Mutations in a nanobody against Chitinophagaceae TonB

The starting design is a nanobody whose three CDR loops sit against a helical face of the energy transducer TonB from Chitinophagaceae and the strand and loop beside it. All structures and binding effects here are computational predictions, with no experimental measurement behind them. Residues are numbered sequentially along each chain, not by an antibody scheme.

Target sequence: MKKIFTLFLISCSSVLMAQQKDSIVKVPVSQLDSSVLTKVEVEASFPGGENAWNEYIRIAIEKNIKKIMRNKPSVGTCEVQFIVDRDGTITNVEALTLKNSTLAEIFTDAIKKGPRWKPATIDGKPVKAWRRQKVTFRAPD

Starting nanobody: QVQLQESGGGLVQAGGSLRLSCAASGSTFNILQAGWYRQAPGKQREFVAISLFGDTKYAGSVKGRFTISRDNAKNTVYLQMNSLEPEDTAVYYCNVQQVSGEYWGQGTQVTVSA

A model of the two together, with the target as the first chain:
């Protein structure tokens, strides 16, 4: 019985790429259904891809730009993490950087209120997995 | 993937004007913010101007002389530079932020002669 993470990553084409895997472990179907993974074969994605994601977040920031600028322009990268369930629903949205900033509030809120994502997969099956996203502002101090 | 191309640099006499352009190419150009930075020989790269959804900020040394603008239909960012001084001599870099990434141009030389 082949380990799902390592065999999919190592024995697959370069397009599946060298995403780091921690171990070669057989994962039961029930564990895939209940566990939240950090390593997957195909990452969860926003509907319509990267361009649609960029536009969605740009609009959310634009609607709130005066609020963001009122609290001093954020300088740096706001990174958030969240869970994408097997049906694409989003849970556990939290900022990892720039916590408690207006930017982090707007970014996390946009993710919470956004559409379902295309879930991550292993061996073509949807899995529950962590995802990270970030936005960077550059302004003078 | 976005690629940035600066143009409009060159040699100009003091008191003159130049307009720098930064054209973005790629599948989709969703600018979150855009800016201009410059680096003179032997100096650190310094901020010049930034545009974020119609709000602008300028370095004190260029305020009133330089104007940043955007043409979203052409995917282009501009820096209008008026009343140029020899101290404005530098390589000027375009910077563009999308949600998914930050992009820099390769720079364009501006030389202001006395």
């Amino acid at each position: 019985m082949k380990k799902i993470f390592t065999l999919f990553l190592i024995s697959c084409s370069s397009v599946l790429m060298a995403q780091q895997k921690d171990s070669i472990v057989k994962v039961p179907v029930s564990q895939l259904d209940s566990s939240v993974l950090t390593k997957v074969e195909v990452e969860a994605s926003f509907p319509g891809g990267e361009n649609a994601w960029n536009e969605y977040i740009r609009i959310a920031i634009e609607k709130n730009i005066k609020k963001i600028m009122r609290n001093k322009p954020s300088v740096g990268t706001c990174e958030v993490q969240f869970i994408v369930d097997r049906d694409g629903t989003i849970t556990n949205v939290e900022a990892l950087t720039l916590k408690n900033s207006t930017l982090a509030e707007i970014f996390t809120d946009a993710i919470k209120k956004g559409p379902r994502w295309k879930p991550a997969t292993i061996d073509g099956k949807p899995v529950k997995a962590w995802r990270r996203q970030k936005v960077t502002f550059r302004a003078p101090d | 993937q976005v690629q940035l191309q600066e143009s409009g640099g060159g040699l100009v006499q003091a008191g003159g004007s130049l307009r720098l352009s930064c054209a973005a190419s790629g599948s989709t150009f969703n600018i979150l913010q855009a800016g201009w930075y410059r680096q003179a020989p032997g100096k650190q790269r310094e901020f010049v101007a930034i545009s974020l959804f119609g709000d602008t900020k300028y370095a004190g040394s260029v305020k009133g002389r330089f104007t940043i603008s955007r043409d979203n239909a052409k995917n282009t960012v501009y820096l209008q530079m008026n009343s140029l001084e020899p101290e404005d001599t530098a390589v000027y870099y375009c910077n563009v932020q999308q949600v998914s990434g930050e992009y820099w141009g390769q720079g364009t030389q501006v030389t202001v002669s006395a």

CDR1 lies along the target's N51, N54 and E55 and reaches I61, F137 and R138. CDR2 meets the helical face from R58 to I65, and joins the nanobody's framework residue F47 around target P140. CDR3 bridges the helical face and the strand at V135 and T136, and its E102 forms a salt bridge with target R138. Each trial mutates the incumbent, the best design so far, and is compared with it.

The first trial, L32S in CDR1, is disfavored by the calculation. The leucine packs against target I61 and F137, whereas with serine the nanobody has no reliable modelled placement. A small polar side chain probably leaves this hydrophobic patch poorly covered.

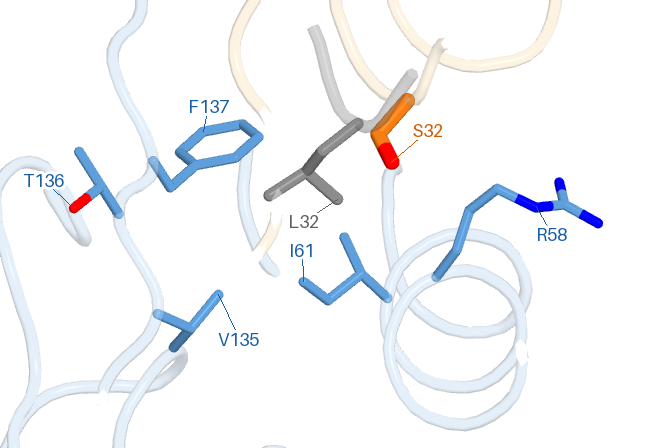
L32S near target I61 and F137, with the old side chain in gray, the new one in orange and target residues in blue. Each close-up shows one of several predicted models, with close polar atoms joined by dashes; the text goes by what most predictions agree on, which may be fewer bonds.

V99S, in CDR3, is also disfavored. Valine rests on target N54, I57 and V135, between helix and strand, and the serine variant cannot be positioned with confidence. The loop likely needs nonpolar bulk at this junction.

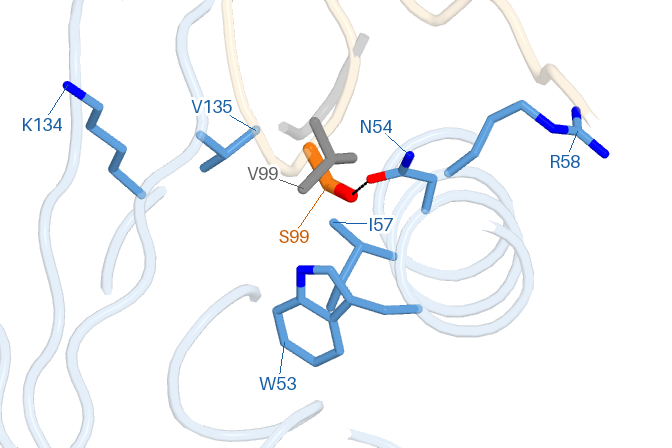
V99S beside target N54, I57 and V135.

The calculation disfavors N30Y in CDR1. Asparagine lies against target N54 and E55, and tyrosine leaves the binding mode uncertain. There may be too little room for a ring so close to the helix.

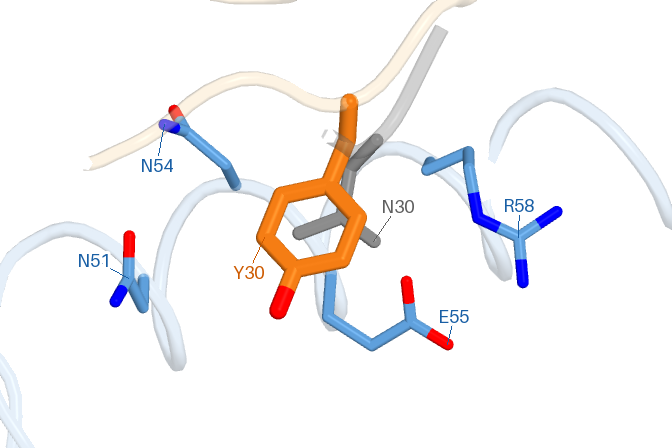
N30Y with target N51, N54, E55 and R58.

L32I is favored and becomes the incumbent. Isoleucine keeps the contact with target F137 but gives up I61. Elsewhere, nanobody Q97 gains a hydrogen bond to the backbone of target R138, V99 reaches target R58, and L52 picks up target P140 as F47 loses it. Unlike serine, isoleucine preserves hydrophobic bulk, and its different branching may let the neighboring loops settle better.

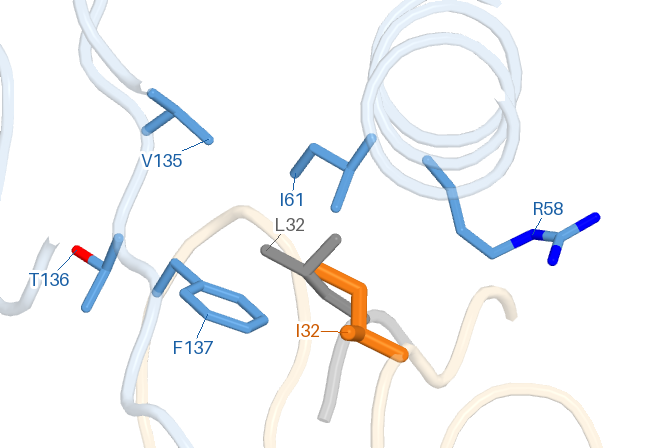
L32I near target I61, V135 and F137.

V99I is disfavored by the calculation. Isoleucine retains valine's packing on target N54, I57 and V135 and its backbone hydrogen bond with T136, but loses R58. Together with the serine result, this suggests a closely fitted site that wants a nonpolar group of valine's size.

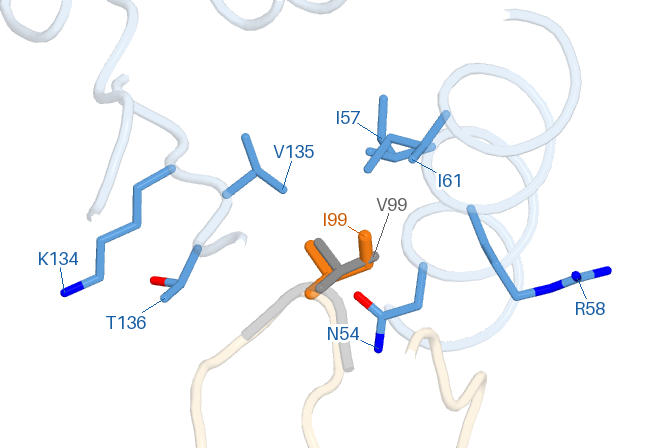
V99I among target N54, I57, R58, V135 and T136.

I31V, in CDR1, makes no appreciable difference, and the incumbent stays. Either side chain only grazes target R58, so removing a methyl group plausibly costs little, although nanobody N30 loses its contact with target E55.

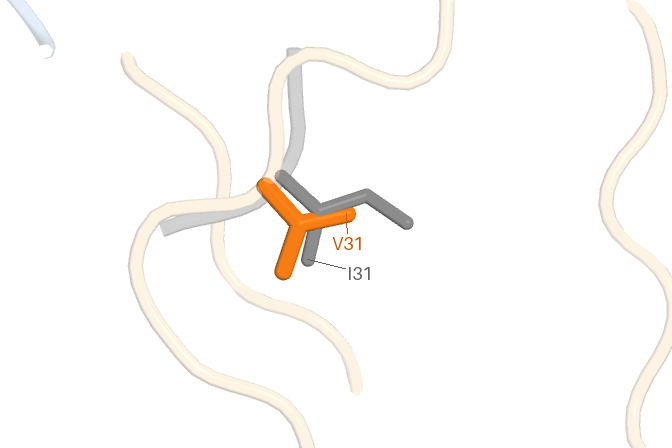
I31V, with no target residue close enough to be drawn.

Q97R, in CDR3, is strongly disfavored. Glutamine packs on target F137 and R138 and hydrogen bonds to the R138 backbone, while arginine yields no dependable model of the complex. A longer, positively charged side chain next to the target's own arginine could bring both crowding and repulsion.

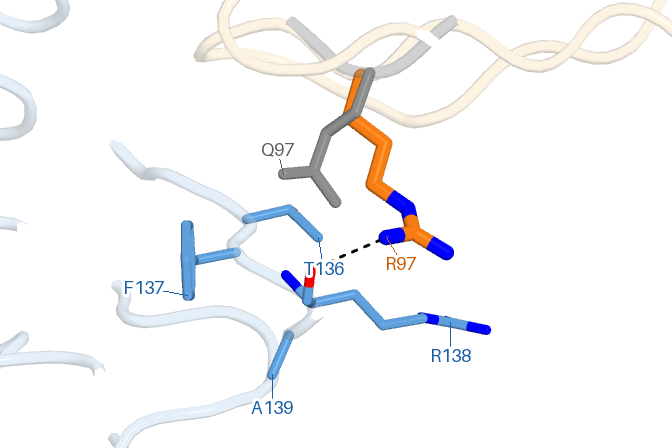
Q97R beside target T136, F137 and R138.

With Q97I the calculation is essentially indifferent, so glutamine is kept. Isoleucine still packs on target R138, but without the F137 contact or the hydrogen bond. That bond therefore seems dispensable when an uncharged side chain fills the space.

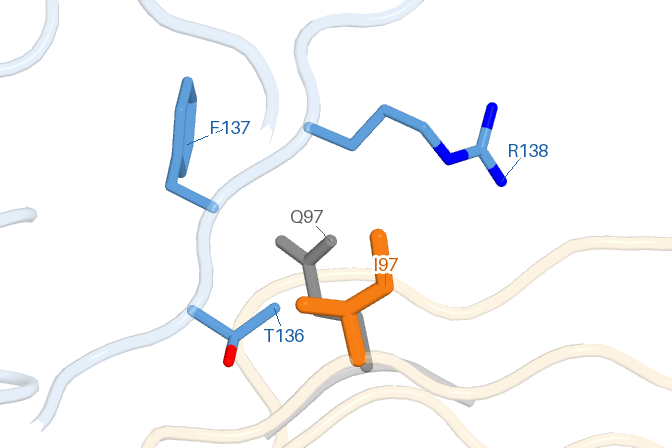
Q97I next to target T136, F137 and R138.

The calculation strongly disfavors F53K in CDR2. The phenylalanine ring lies across target R58, I61, E62 and I65, and with lysine no convincing arrangement emerges. Lysine could in principle pair with E62, but it is probably a poor substitute for a flat nonpolar surface over the two isoleucines.

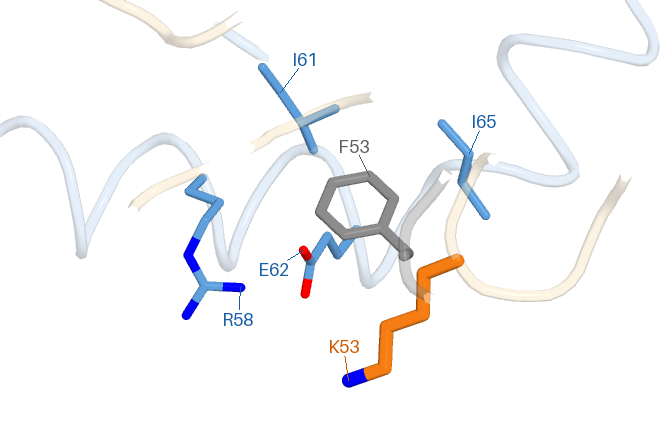
F53K against target R58, I61, E62 and I65.

N30G is favored by the calculation and is carried forward. Asparagine's packing on target N54 and E55 gives way to a hydrogen bond from the nanobody backbone to E55. Nanobody K57 gains contact with target P140, and Q97 packs on target T136 and bonds to its backbone. Given the tyrosine result, the likely lesson is that a minimal side chain lets CDR1 approach the helix with its main chain.

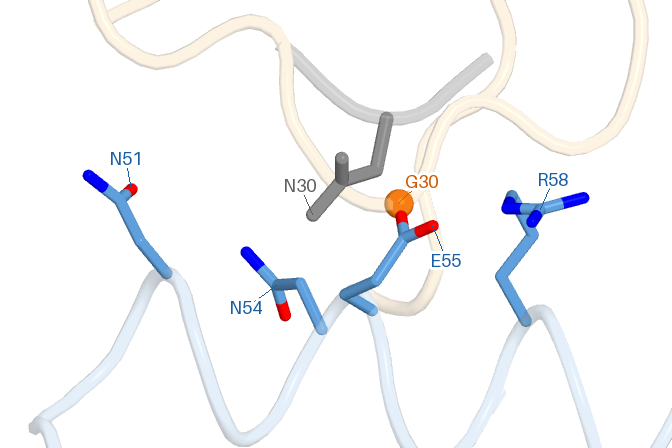
N30G alongside target N51, N54 and E55.

The CDR1 pair F29S/I31L is favored, and both mutations enter the incumbent. Phenylalanine at 29 only packs on target N51, whereas serine keeps that contact and hydrogen bonds to N51 and N54. Leucine at 31, like isoleucine, just brushes target R58. Nanobody Q97 trades its T136 interactions for packing on target R138, and K57 lets go of P140. A hydroxyl suits the two target amides, but neither mutation is tested alone, so the credit belongs to the pair.

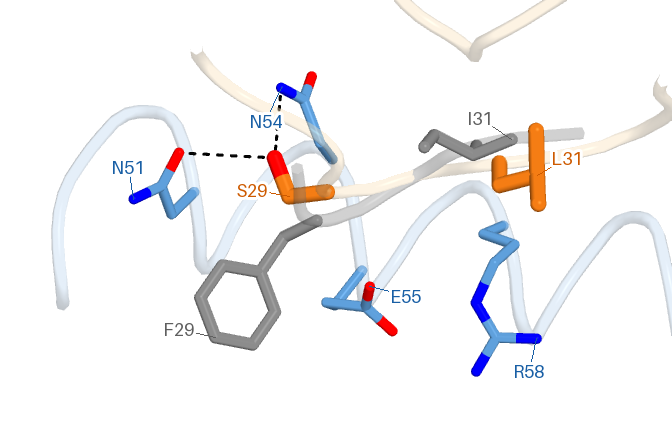
F29S/I31L with target N51, N54, E55 and R58.

L31F is disfavored. The ring makes no more contact with target R58 than leucine does. Nanobody S29, however, loses both hydrogen bonds and its packing on N51, resting on N54 instead, while L52 gains target M69. The aliphatic residues tried at 31 are tolerated, so the bulkier ring may act indirectly by displacing the loop.

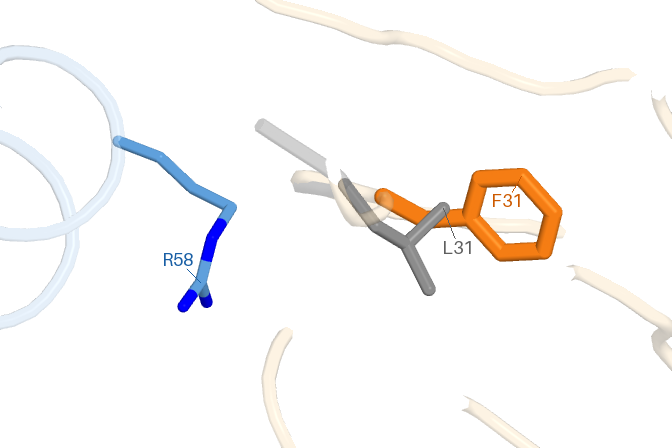
L31F near target R58.

The calculation also disfavors S29R. Arginine packs on target N51 and E55, but forfeits serine's hydrogen bonds to N51 and N54 and forms no salt bridge with the glutamate. A short polar group appears to fit here better than a long charged one.

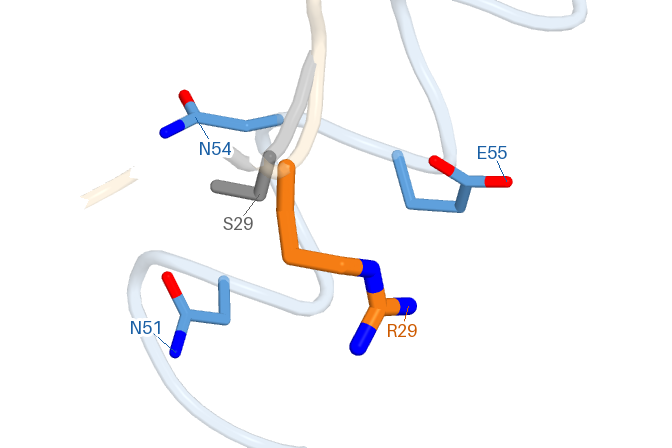
S29R beside target N51, N54 and E55.

F53Y is strongly disfavored by the calculation. Where phenylalanine covers target R58, I61, E62 and I65, one added hydroxyl leaves the complex without a trustworthy predicted geometry. It may clash or be buried without a partner. As with lysine, the site seems to reject a polar tip.

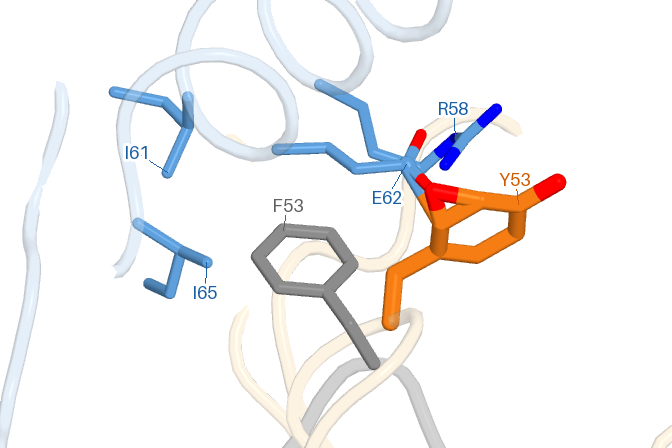
F53Y over target R58, I61, E62 and I65.

I50P, in CDR2, is disfavored. Both side chains pack on target P140, and the variant even adds hydrogen bonds, from nanobody Y37 and N95 to target R138 and from K57 to the backbone of target D141. These contacts do not explain the result. Proline may instead strain the nanobody's own backbone.

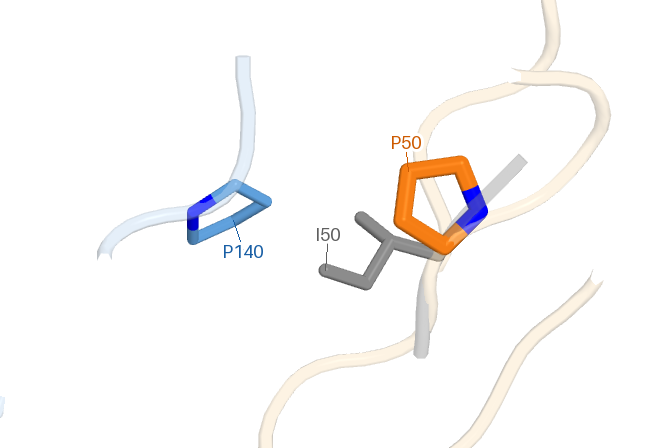
I50P next to target P140.

The calculation strongly disfavors Q97D. Aspartate keeps the hydrogen bond to the backbone of target R138 and adds a salt bridge to its side chain, but loses glutamine's packing on F137 and R138. Nanobody N95 and E102 gain interactions with R138, while S29 loses its bond to target N54. Since isoleucine is tolerated and both charged replacements fare badly, the cost of burying a charge may outweigh the new ion pair.

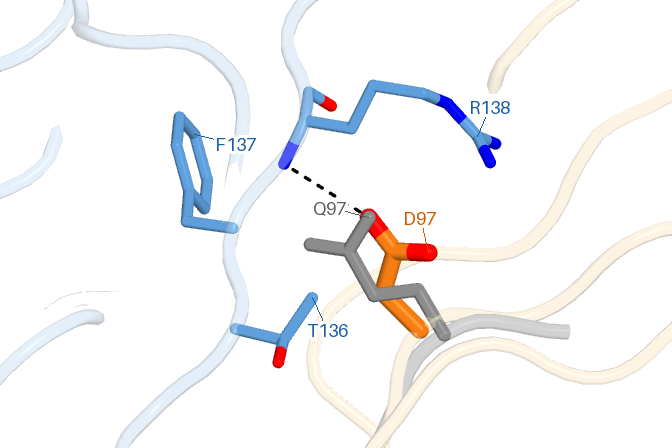
Q97D with target T136, F137 and R138.

S100P, in CDR3, is favored by the calculation and is kept. Although S100 bonds to target E50 and N54 in the starting design, it has no stable contact in the incumbent. Proline packs on target K134, and its backbone hydrogen bonds with T136, including a main-chain pairing. Nanobody V99 gains a backbone bond to target N54, E102 packs on T136, and S29 reaches E55. The rigid ring probably holds CDR3 in a shape that suits the strand.

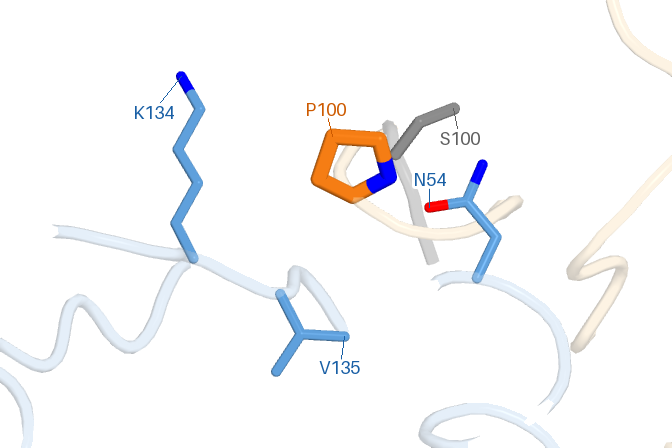
S100P near target N54, K134 and V135.

The best design overall carries F29S/N30G/I31L/L32I/S100P. The calculation strongly favors it over the start, and its interface is predicted with confidence.

Final nanobody: QVQLQESGGGLVQAGGSLRLSCAASGSTSGLIQAGWYRQAPGKQREFVAISLFGDTKYAGSVKGRFTISRDNAKNTVYLQMNSLEPEDTAVYYCNVQQVPGEYWGQGTQVTVSA

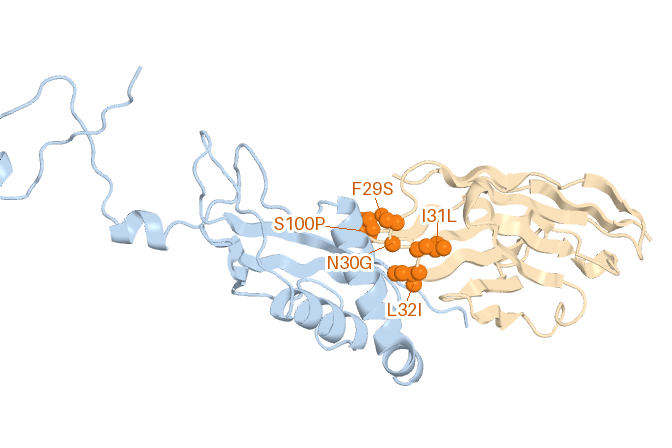
The final complex, with the target in pale blue, the nanobody in pale orange and the side chains that differ from the start as orange spheres.

For this target, the predictions favor closely fitted nonpolar contacts with small residues along the polar edge. The nanobody's nonpolar anchors are F53 over target R58, I61, E62 and I65, I32 on F137, and V99 against N54, I57 and R58. Nanobody I50 and F47 cover target P140. Facing target N51 and E55, the preferred arrangement is serine at 29 and glycine at 30, with an aliphatic residue at 31. Along target K134 to R138, the models favor proline at 100 and an uncharged glutamine or isoleucine at 97, and they retain the untested salt bridge from nanobody E102 to R138.

The predictions argue against a polar tip at nanobody position 53, serine at 32 or 99, extra bulk at 99, aromatic rings at 30 or 31, arginine at 29, proline at 50 and either charge at 97. An added hydrogen bond or salt bridge is not enough by itself to improve predicted binding.